Minibinder design against the endoribonuclease YbeY

A proline, the first of two in a row, marked a hydrophobic loop at one end of the site on endoribonuclease YbeY from Halorhodospira halophila. The rest of the site spanned helices and a sheet bearing polar and charged side chains. All structures and changes in binding described here were computed, and none was measured.

Target sequence: MSELELAFQHVAGASAPEAERVQAWLEPVFEAHGRGGELTVRIVDEDESRALNRDYRGRDKPTNVLSFPCELPPGLPAEAAQILGDLVVCAPVVAREAAEQGKPEADHWAHMLVHGALHLLGYDHEDPAQAERMEAEERRILAALGVPDPYQER

Starting binder sequence: DEDEDEDEFRERILAFLKRLKFRAEFFYYSDASSEFKELAKEFEKAKSESEYLAIGIKAYELFKEIREEYEKDNLADDDDDD

Here is the predicted structure of the unmutated complex.
Amino acid sequence: MSELELAFQHVAGASAPEAERVQAWLEPVFEAHGRGGELTVRIVDEDESRALNRDYRGRDKPTNVLSFPCELPPGLPAEAAQILGDLVVCAPVVAREAAEQGKPEADHWAHMLVHGALHLLGYDHEDPAQAERMEAEERRILAALGVPDPYQER
Amino acid sequence: DEDEDEDEFRERILAFLKRLKFRAEFFYYSDASSEFKELAKEFEKAKSESEYLAIGIKAYELFKEIREEYEKDNLADDDDDD
């Protein structure tokens, strides 16, 4: 059974998947990497996303998902290693992107959550080799979830 | 003639303190600003790895209390009560 302890937060009226579904999408990511622990996912509007993106990424615009890893210094109590980090997902951006791409909104939610979770595990896509490794892992996990390859051109 | 490893450890503790403060305030709506400010003051005065580690442990314990209070107020007995 999964050791993922999800704290799910939903800000004001945004259309978003239920916590149980979010848990089901995220569990395979952490299981595949031998990780468990606590994770917070917060669903936000564009104003909150924009403020965070500006303050932590230097971009004054909303974005689909922000990942906040929590790097554990050595010597801390072992239980602190259970902090996986936090994800902040902007529901209006996810909905808009899904519509623009002509894909089911649920598929796009799954992709954004898997993408954000892999960032918490240390994946990155700043160069082509990193991008290939991350995209390959995304495809593998999403396929197991029944979600079509998000990087397949049409 | 200080060790570069001590400077790196110091920065990791500082980043951890900042991360926990962010989590407490943003995700748990905690008004723990004064407690985290006191830890920051301790951090500015600290000069050794053991002092930095003690501050990191205090920050973690403070965060645990904040999370537990949030969960008690927001998740306790709200779904599976009879």

Each candidate was made from the best design so far, called the baseline, and compared with it. All mutations were in the binder, and residues belong to the binder unless marked as the target's.

The first candidate combined Phe26Val and Tyr60Phe. Phe26, in helix 1, lay against target Arg42, Glu48 and Leu52, and Tyr60, in helix 3, against target Glu79, Ala80 and Ile83. The pair appeared to leave predicted binding about the same, and the baseline stood. Val26 only grazed target Arg42, while Phe60 kept the tyrosine's partners and added target Pro77, suggesting that the hydroxyl was dispensable.

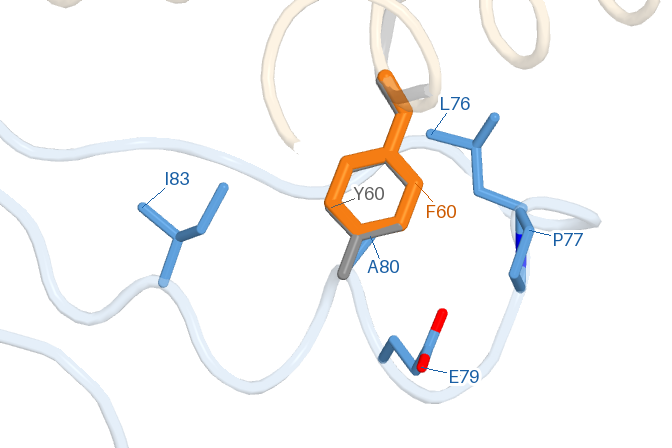
Tyr60Phe near target Pro77, Glu79, Ala80 and Ile83, with the old side chain gray, the new one orange and target residues blue. In every panel, a dashed line is a polar contact in that particular model; some don't hold up in repeat predictions, and the text doesn't count them.

Arg12Met, Phe22Tyr, Phe26Val and Glu44Asp came next. In helix 1, Arg12 hydrogen-bonded to the backbone of target Leu72, and Phe22 rested on target Leu52, Tyr56 and Phe68. Glu44, in helix 2, had no lasting contact. Set against the baseline, this variant was a weaker predicted binder. Met12 touched target Pro73 and Pro74 without the hydrogen bond, Tyr22 kept only target Leu52, and Val26 made little contact. These losses may have added up.

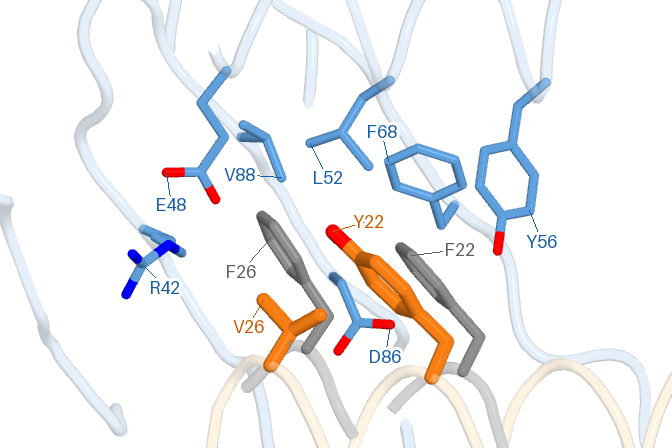
Phe22Tyr and Phe26Val near target Arg42, Glu48, Leu52, Tyr56 and Phe68.

Candidate 3 carried Arg19Glu, Leu53Phe, Arg67Tyr and Tyr70Met. Arg19, in helix 1, lay on target Phe68 and Cys70 and bonded to the backbone of target Pro69. In helix 3, Leu53 met target Gly75 and Leu76, Arg67 formed a salt bridge with target Glu38, and Tyr70 brushed target Gln9. The computed verdict was a greatly impaired binder. No reliable pose emerged, though losing two positive charges beside an acidic surface was a plausible cause.

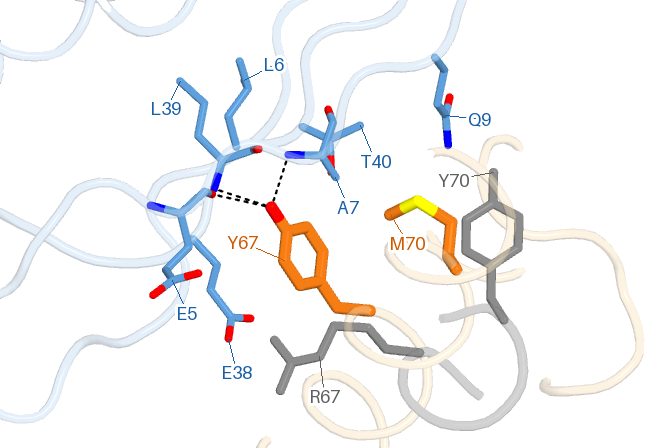
Arg67Tyr and Tyr70Met near target Glu5, Gln9 and Glu38.

Tyr28Gly and Tyr29Met altered the loop after helix 1, where the tyrosines hydrogen-bonded to target Thr40 and Arg42, respectively. The pair was expected to weaken binding. Neither replacement held a steady contact, so the lost bonds probably mattered, and glycine may also have loosened the loop.

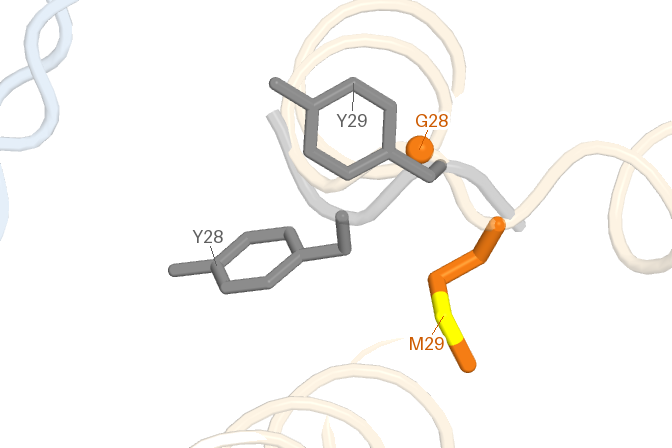
Tyr28Gly and Tyr29Met, with the old binder laid onto the new pose and no target residue close enough to draw.

Phe16Leu and Phe27Lys replaced two rings in helix 1. Phe16 sat against target Cys70, Leu72, Pro73 and Leu76, while Phe27 covered target Gln9, Thr40, Arg42, Asp86 and Val88. Predicted affinity fell sharply from the baseline. The binder could not be placed with confidence, and the loss of either broad contact might have been responsible.

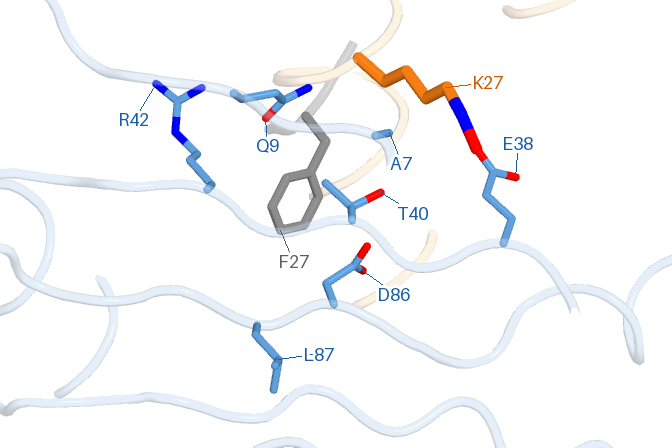
Phe27Lys near target Gln9, Thr40, Arg42 and Asp86.

Candidate 6 paired Phe16Met, facing the proline loop, with Phe22Leu, facing target Leu52, Tyr56 and Phe68. If these mutations were made, binding would probably be compromised. The pose was again uncertain. Both replacements were hydrophobic, which hinted that at least one position also needed the size or flatness of a ring.

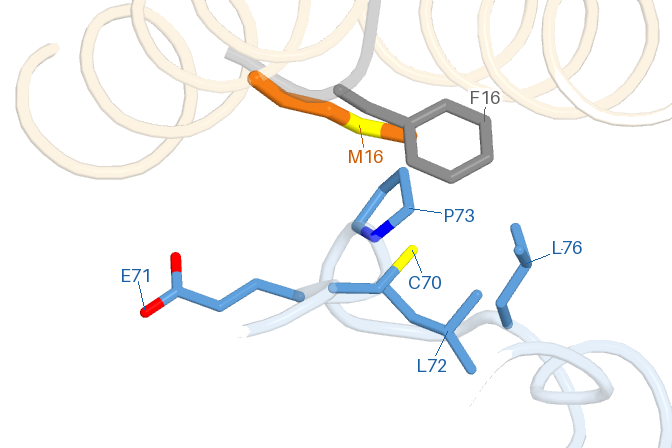
Phe16Met near target Cys70, Leu72, Pro73 and Leu76.

Phe16Lys changed the same loop-facing ring, while Glu61Thr removed a helix 3 charge close to the like-charged target Glu79. Together they appeared to impair predicted binding severely. No dependable pose was found. The cost of putting lysine against a hydrophobic patch likely exceeded any relief from repulsion.

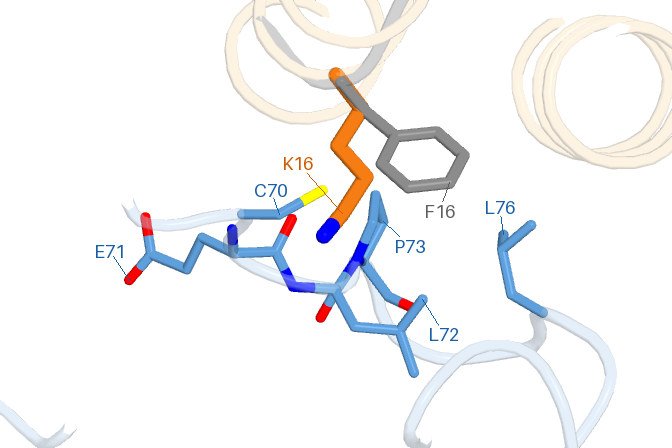
Phe16Lys laid onto the earlier design's pose, near target Cys70, Leu72, Pro73 and Leu76.

Phe22Tyr returned with Phe63His. Phe22 lay on target Leu52, Tyr56 and Phe68, whereas Phe63, in helix 3, scarcely reached target Glu38. This variant was a stronger predicted binder and became the baseline. His63 hydrogen-bonded to target Glu38 and leaned on target Ile83, while Tyr22 retained only target Tyr56. A polar ring plausibly suited the carboxylate better, although neither mutation was tested alone.

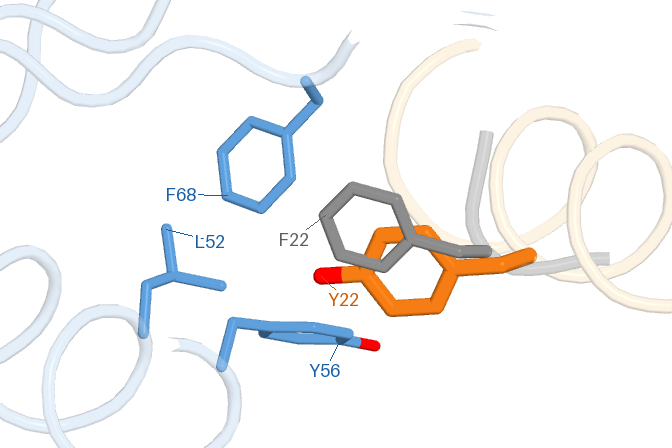
Phe22Tyr near target Leu52, Tyr56 and Phe68.

Candidate 9 joined Arg23His to Tyr60Phe. Arg23, in helix 1, formed salt bridges with target Glu38 and Asp86, and Tyr60 spanned target Pro77, Glu79, Ala80 and Ile83. The modelled verdict was an equivalent binder, and the baseline stayed. His23 hydrogen-bonded to target Asp86, Phe60 kept the same partners, and Lys64 formed a salt bridge with target Glu79. The new polar contacts may have offset the lost ones.

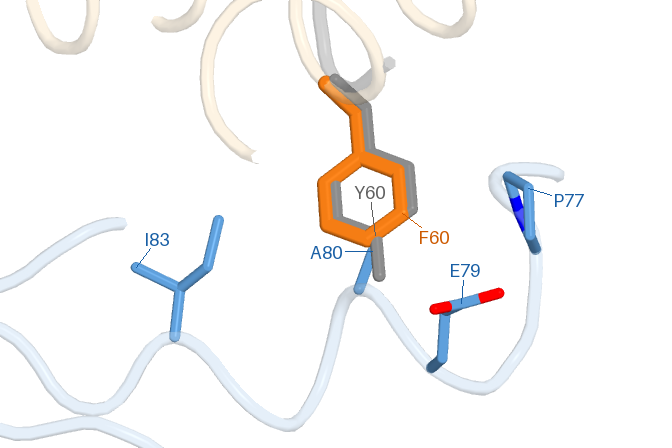
Tyr60Phe near target Pro77, Glu79, Ala80 and Ile83.

Phe9Tyr and Ile13Met lay early in helix 1, where the old residues touched target Pro74 and Pro73, respectively. The pair was expected to improve binding and was carried forward. Tyr9 covered both prolines and hydrogen-bonded to the backbone of target Pro74. Met13 reached target Leu76 as well as Pro73, and Leu53 regained contact with target Leu76. Fuller coverage of the loop was the likely reason.

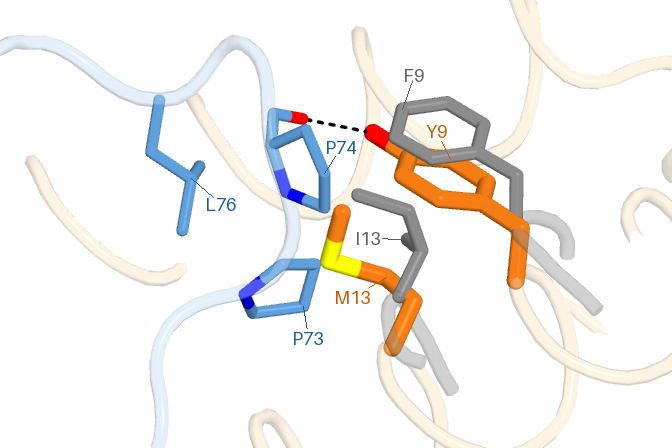
Phe9Tyr and Ile13Met near target Pro73, Pro74 and Leu76.

Arg12Trp and Leu53Ser addressed the same loop, where Arg12 rested on target Pro73 and Leu53 on target Gly75 and Leu76. Computed affinity dropped far below the baseline. Trp12 spread across target Leu72, Pro73 and Pro74, but Ser53 hardly reached its partners, and Arg19 lost its contacts with target Pro69 and Cys70. Serine may have left a gap, or tryptophan may have disturbed the fit.

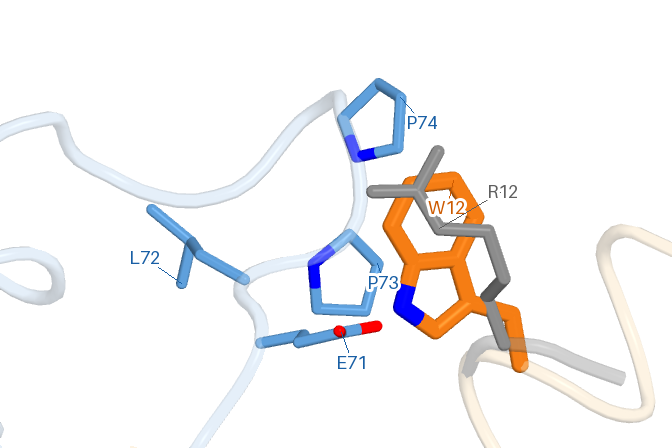
Arg12Trp near target Leu72, Pro73 and Pro74.

Candidate 12 carried Arg19Leu, Phe27Lys, Tyr60Asn and Arg67Thr. The old residues met, in order, target Phe68 through Cys70, the sheet around target Thr40, the patch around target Ala80, and target Glu5 and Glu38. With these mutations, binding would probably be badly compromised. Leu19 lost the backbone bond, Asn60 made only glancing contact, and Thr67 made none that lasted. Lys27 gained a salt bridge with target Glu38 but covered less of the sheet. The losses seemed to outweigh that gain.

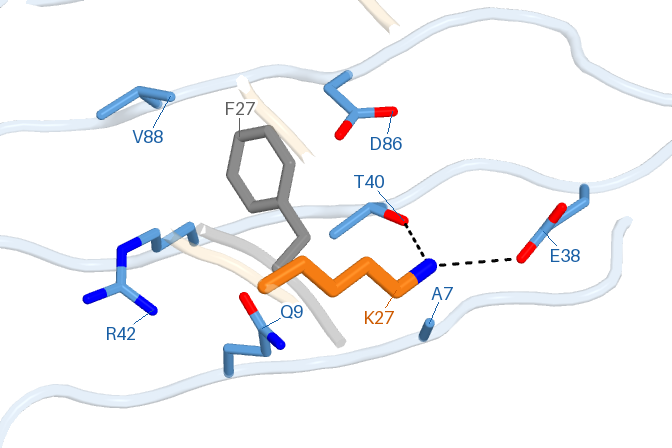
Phe27Lys near target Gln9, Glu38, Thr40 and Arg42.

Met13Asn, Arg19Lys, Leu20Ile and Tyr60Glu followed. Met13 touched target Pro73 and Leu76, Arg19 held target Phe68 through Cys70, Leu20 in helix 1 grazed target Ile83, and Tyr60 lay against target Glu79 and its neighbours. The set appeared to reduce predicted binding greatly. With no trustworthy pose, lost hydrophobic packing and repulsion between Glu60 and target Glu79 remained conjectures.

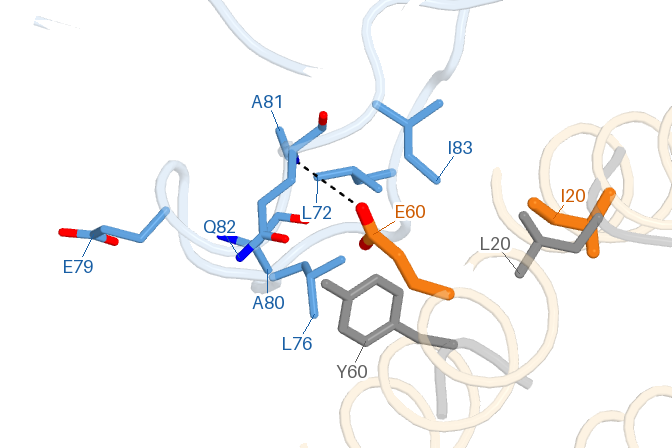
Tyr60Glu and Leu20Ile near target Leu76, Glu79, Ala80 and Ile83.

Candidate 14 combined Arg12Tyr, Phe16Ile, Phe27Tyr and Lys64His. Arg12 and Phe16 met the proline loop, Phe27 covered the sheet, and Lys64 in helix 3 paired with target Glu79. Against the baseline, it was a much weaker predicted binder. Tyr12 bonded to the backbone of target Glu71 and Tyr27 to target Asp86, but the pose shifted. Ile16 lost target Pro73 and Leu76, Tyr9 left target Pro74, and His64 had no stable partner. A looser hold on the loop probably contributed.

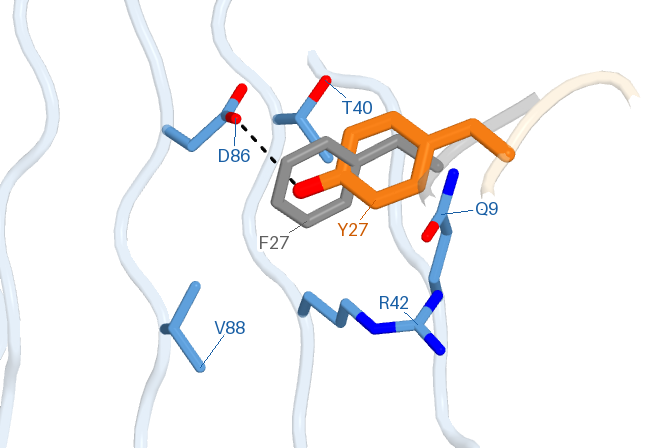
Phe27Tyr near target Gln9, Thr40, Arg42, Asp86 and Val88.

Phe26Val, Tyr28Gln, Arg67Lys and Asp82Gln were tried together. In this baseline, Phe26 and Tyr28 only skimmed the sheet, Arg67 met target Glu38 and the backbone of target Glu5, and the tail residue Asp82 had no steady partner. The computed verdict was an improved binder, which became the baseline. Val26 settled on target Ala7, Thr40 and Arg42, and Lys67 formed salt bridges with both target glutamates, while Gln28 and Gln82 touched little or nothing. Arg19 now paired with target Asp86, and Tyr22 moved onto target Arg42 and Val88. Since Val26 had made little contact in earlier candidates, its fit seemed to depend on context.

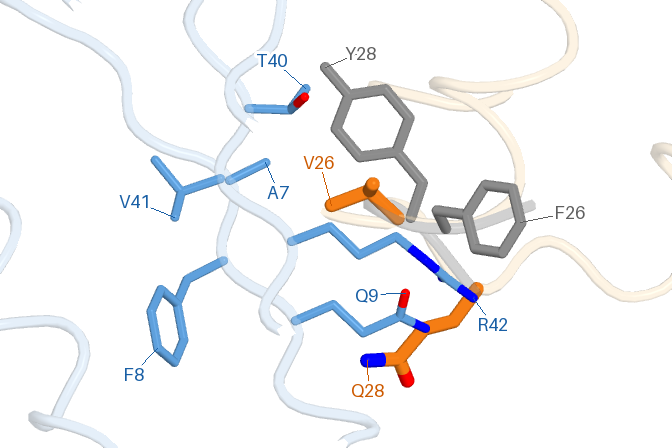
Phe26Val and Tyr28Gln near target Ala7, Gln9, Thr40 and Arg42, with the old binder laid onto the new pose.

Candidate 16 carried Arg19Glu, Glu25Ala, Val26Ile and Gly56Lys. Arg19 paired with target Asp86, the backbone of Glu25 bonded to target Gln9, Val26 sat on the sheet, and Gly56 in helix 3 just reached target Leu76. The set was expected to weaken binding greatly. No convincing pose resulted, leaving charge reversal and crowding by larger side chains as possible causes.

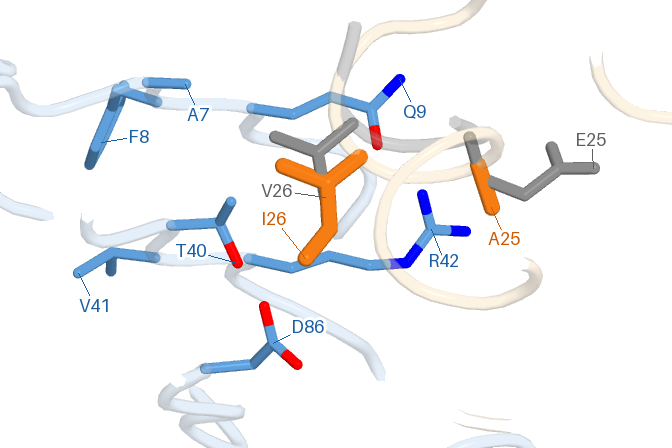
Val26Ile and Glu25Ala laid onto the earlier design's pose, near target Ala7, Gln9, Thr40 and Arg42.

Arg19Glu was then paired with Gln28Thr. Arg19 touched target Phe68 alongside its salt bridge to target Asp86, while Gln28 merely brushed target Gln9. Predicted affinity decreased steeply. Glu19 touched target Cys70 and sat near the like charge of target Asp86, Thr28 had no lasting contact, and Tyr22 lost target Arg42 and Val88. Turning attraction into repulsion was the likeliest explanation.

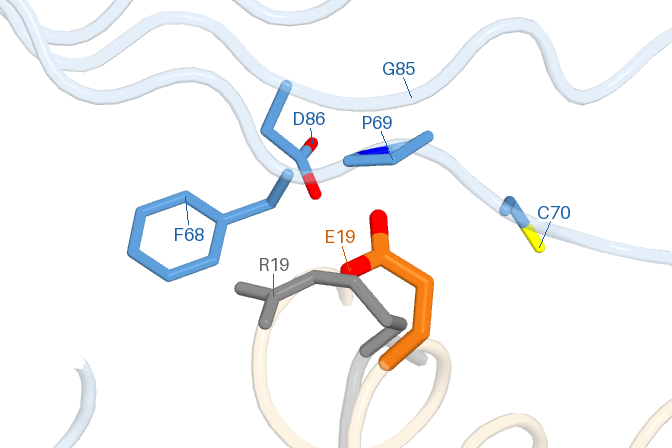
Arg19Glu near target Phe68, Cys70 and Asp86.

Candidate 18 combined Arg23Asn, Tyr60Phe, Asn74Val and Asp81Asn. Arg23 bridged target Glu38 and Asp86 and bonded to the backbone of target Gly85. Tyr60 occupied its usual patch, and Asn74 and Asp81 had no steady partners. If these mutations were made, binding would probably suffer. Asn23 offered only a hydrogen bond to target Thr40, while Phe60 kept its contacts. The short, neutral side chain at position 23 was therefore the main suspect.

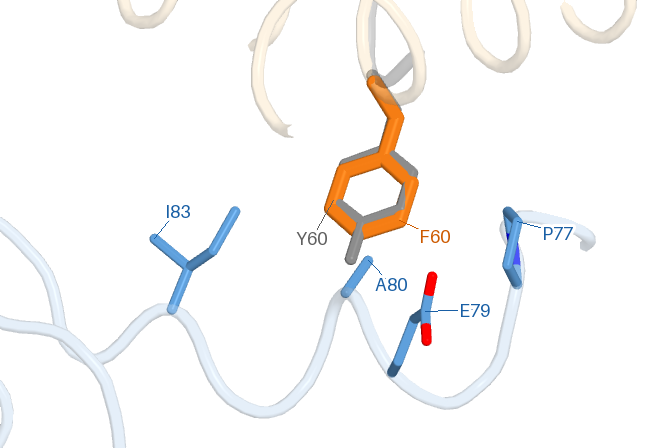
Tyr60Phe near target Pro77, Glu79, Ala80 and Ile83.

The best design was candidate 15, which carried Phe9Tyr, Ile13Met, Phe22Tyr, Phe26Val, Tyr28Gln, Phe63His, Arg67Lys and Asp82Gln. It was predicted to bind far better than the starting design, with a confidently modelled interface.

Final binder sequence: DEDEDEDEYRERMLAFLKRLKYRAEVFQYSDASSEFKELAKEFEKAKSESEYLAIGIKAYELHKEIKEEYEKDNLADDDDDQ

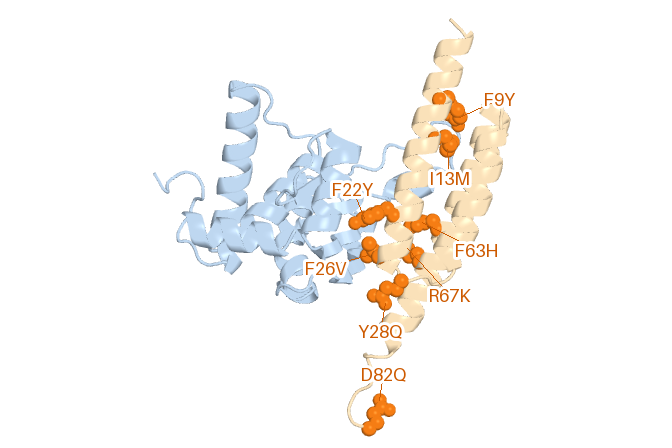
The final complex, with the target pale blue, the binder pale orange and side chains that differ from the start as orange spheres.

The predictions favored close hydrophobic coverage of the target's proline loop by Tyr9, Met13, Phe16 and Leu53, and an aromatic ring at position 60, with or without a hydroxyl. Across the target's acidic Glu5, Glu38, Glu79 and Asp86, they favored positive charges or hydrogen-bond donors, supplied by Arg19, Arg23, His63, Lys64 and Lys67. Histidine was tolerated at position 23 in an earlier baseline. On the sheet, the preferred arrangement had a compact Val26 beside Tyr22, which hydrogen-bonded to target Arg42 and Glu48.

The predictions disfavored an acid at position 19 and small or polar replacements at 13, 53 and 60. Every candidate that replaced Arg12, Phe16, Arg19 or Phe27 also fared worse, although Phe27 touched only target Ala7 in the final model. Because mutations always came in groups, these preferences were inferences from combinations, and none was established for a single residue alone.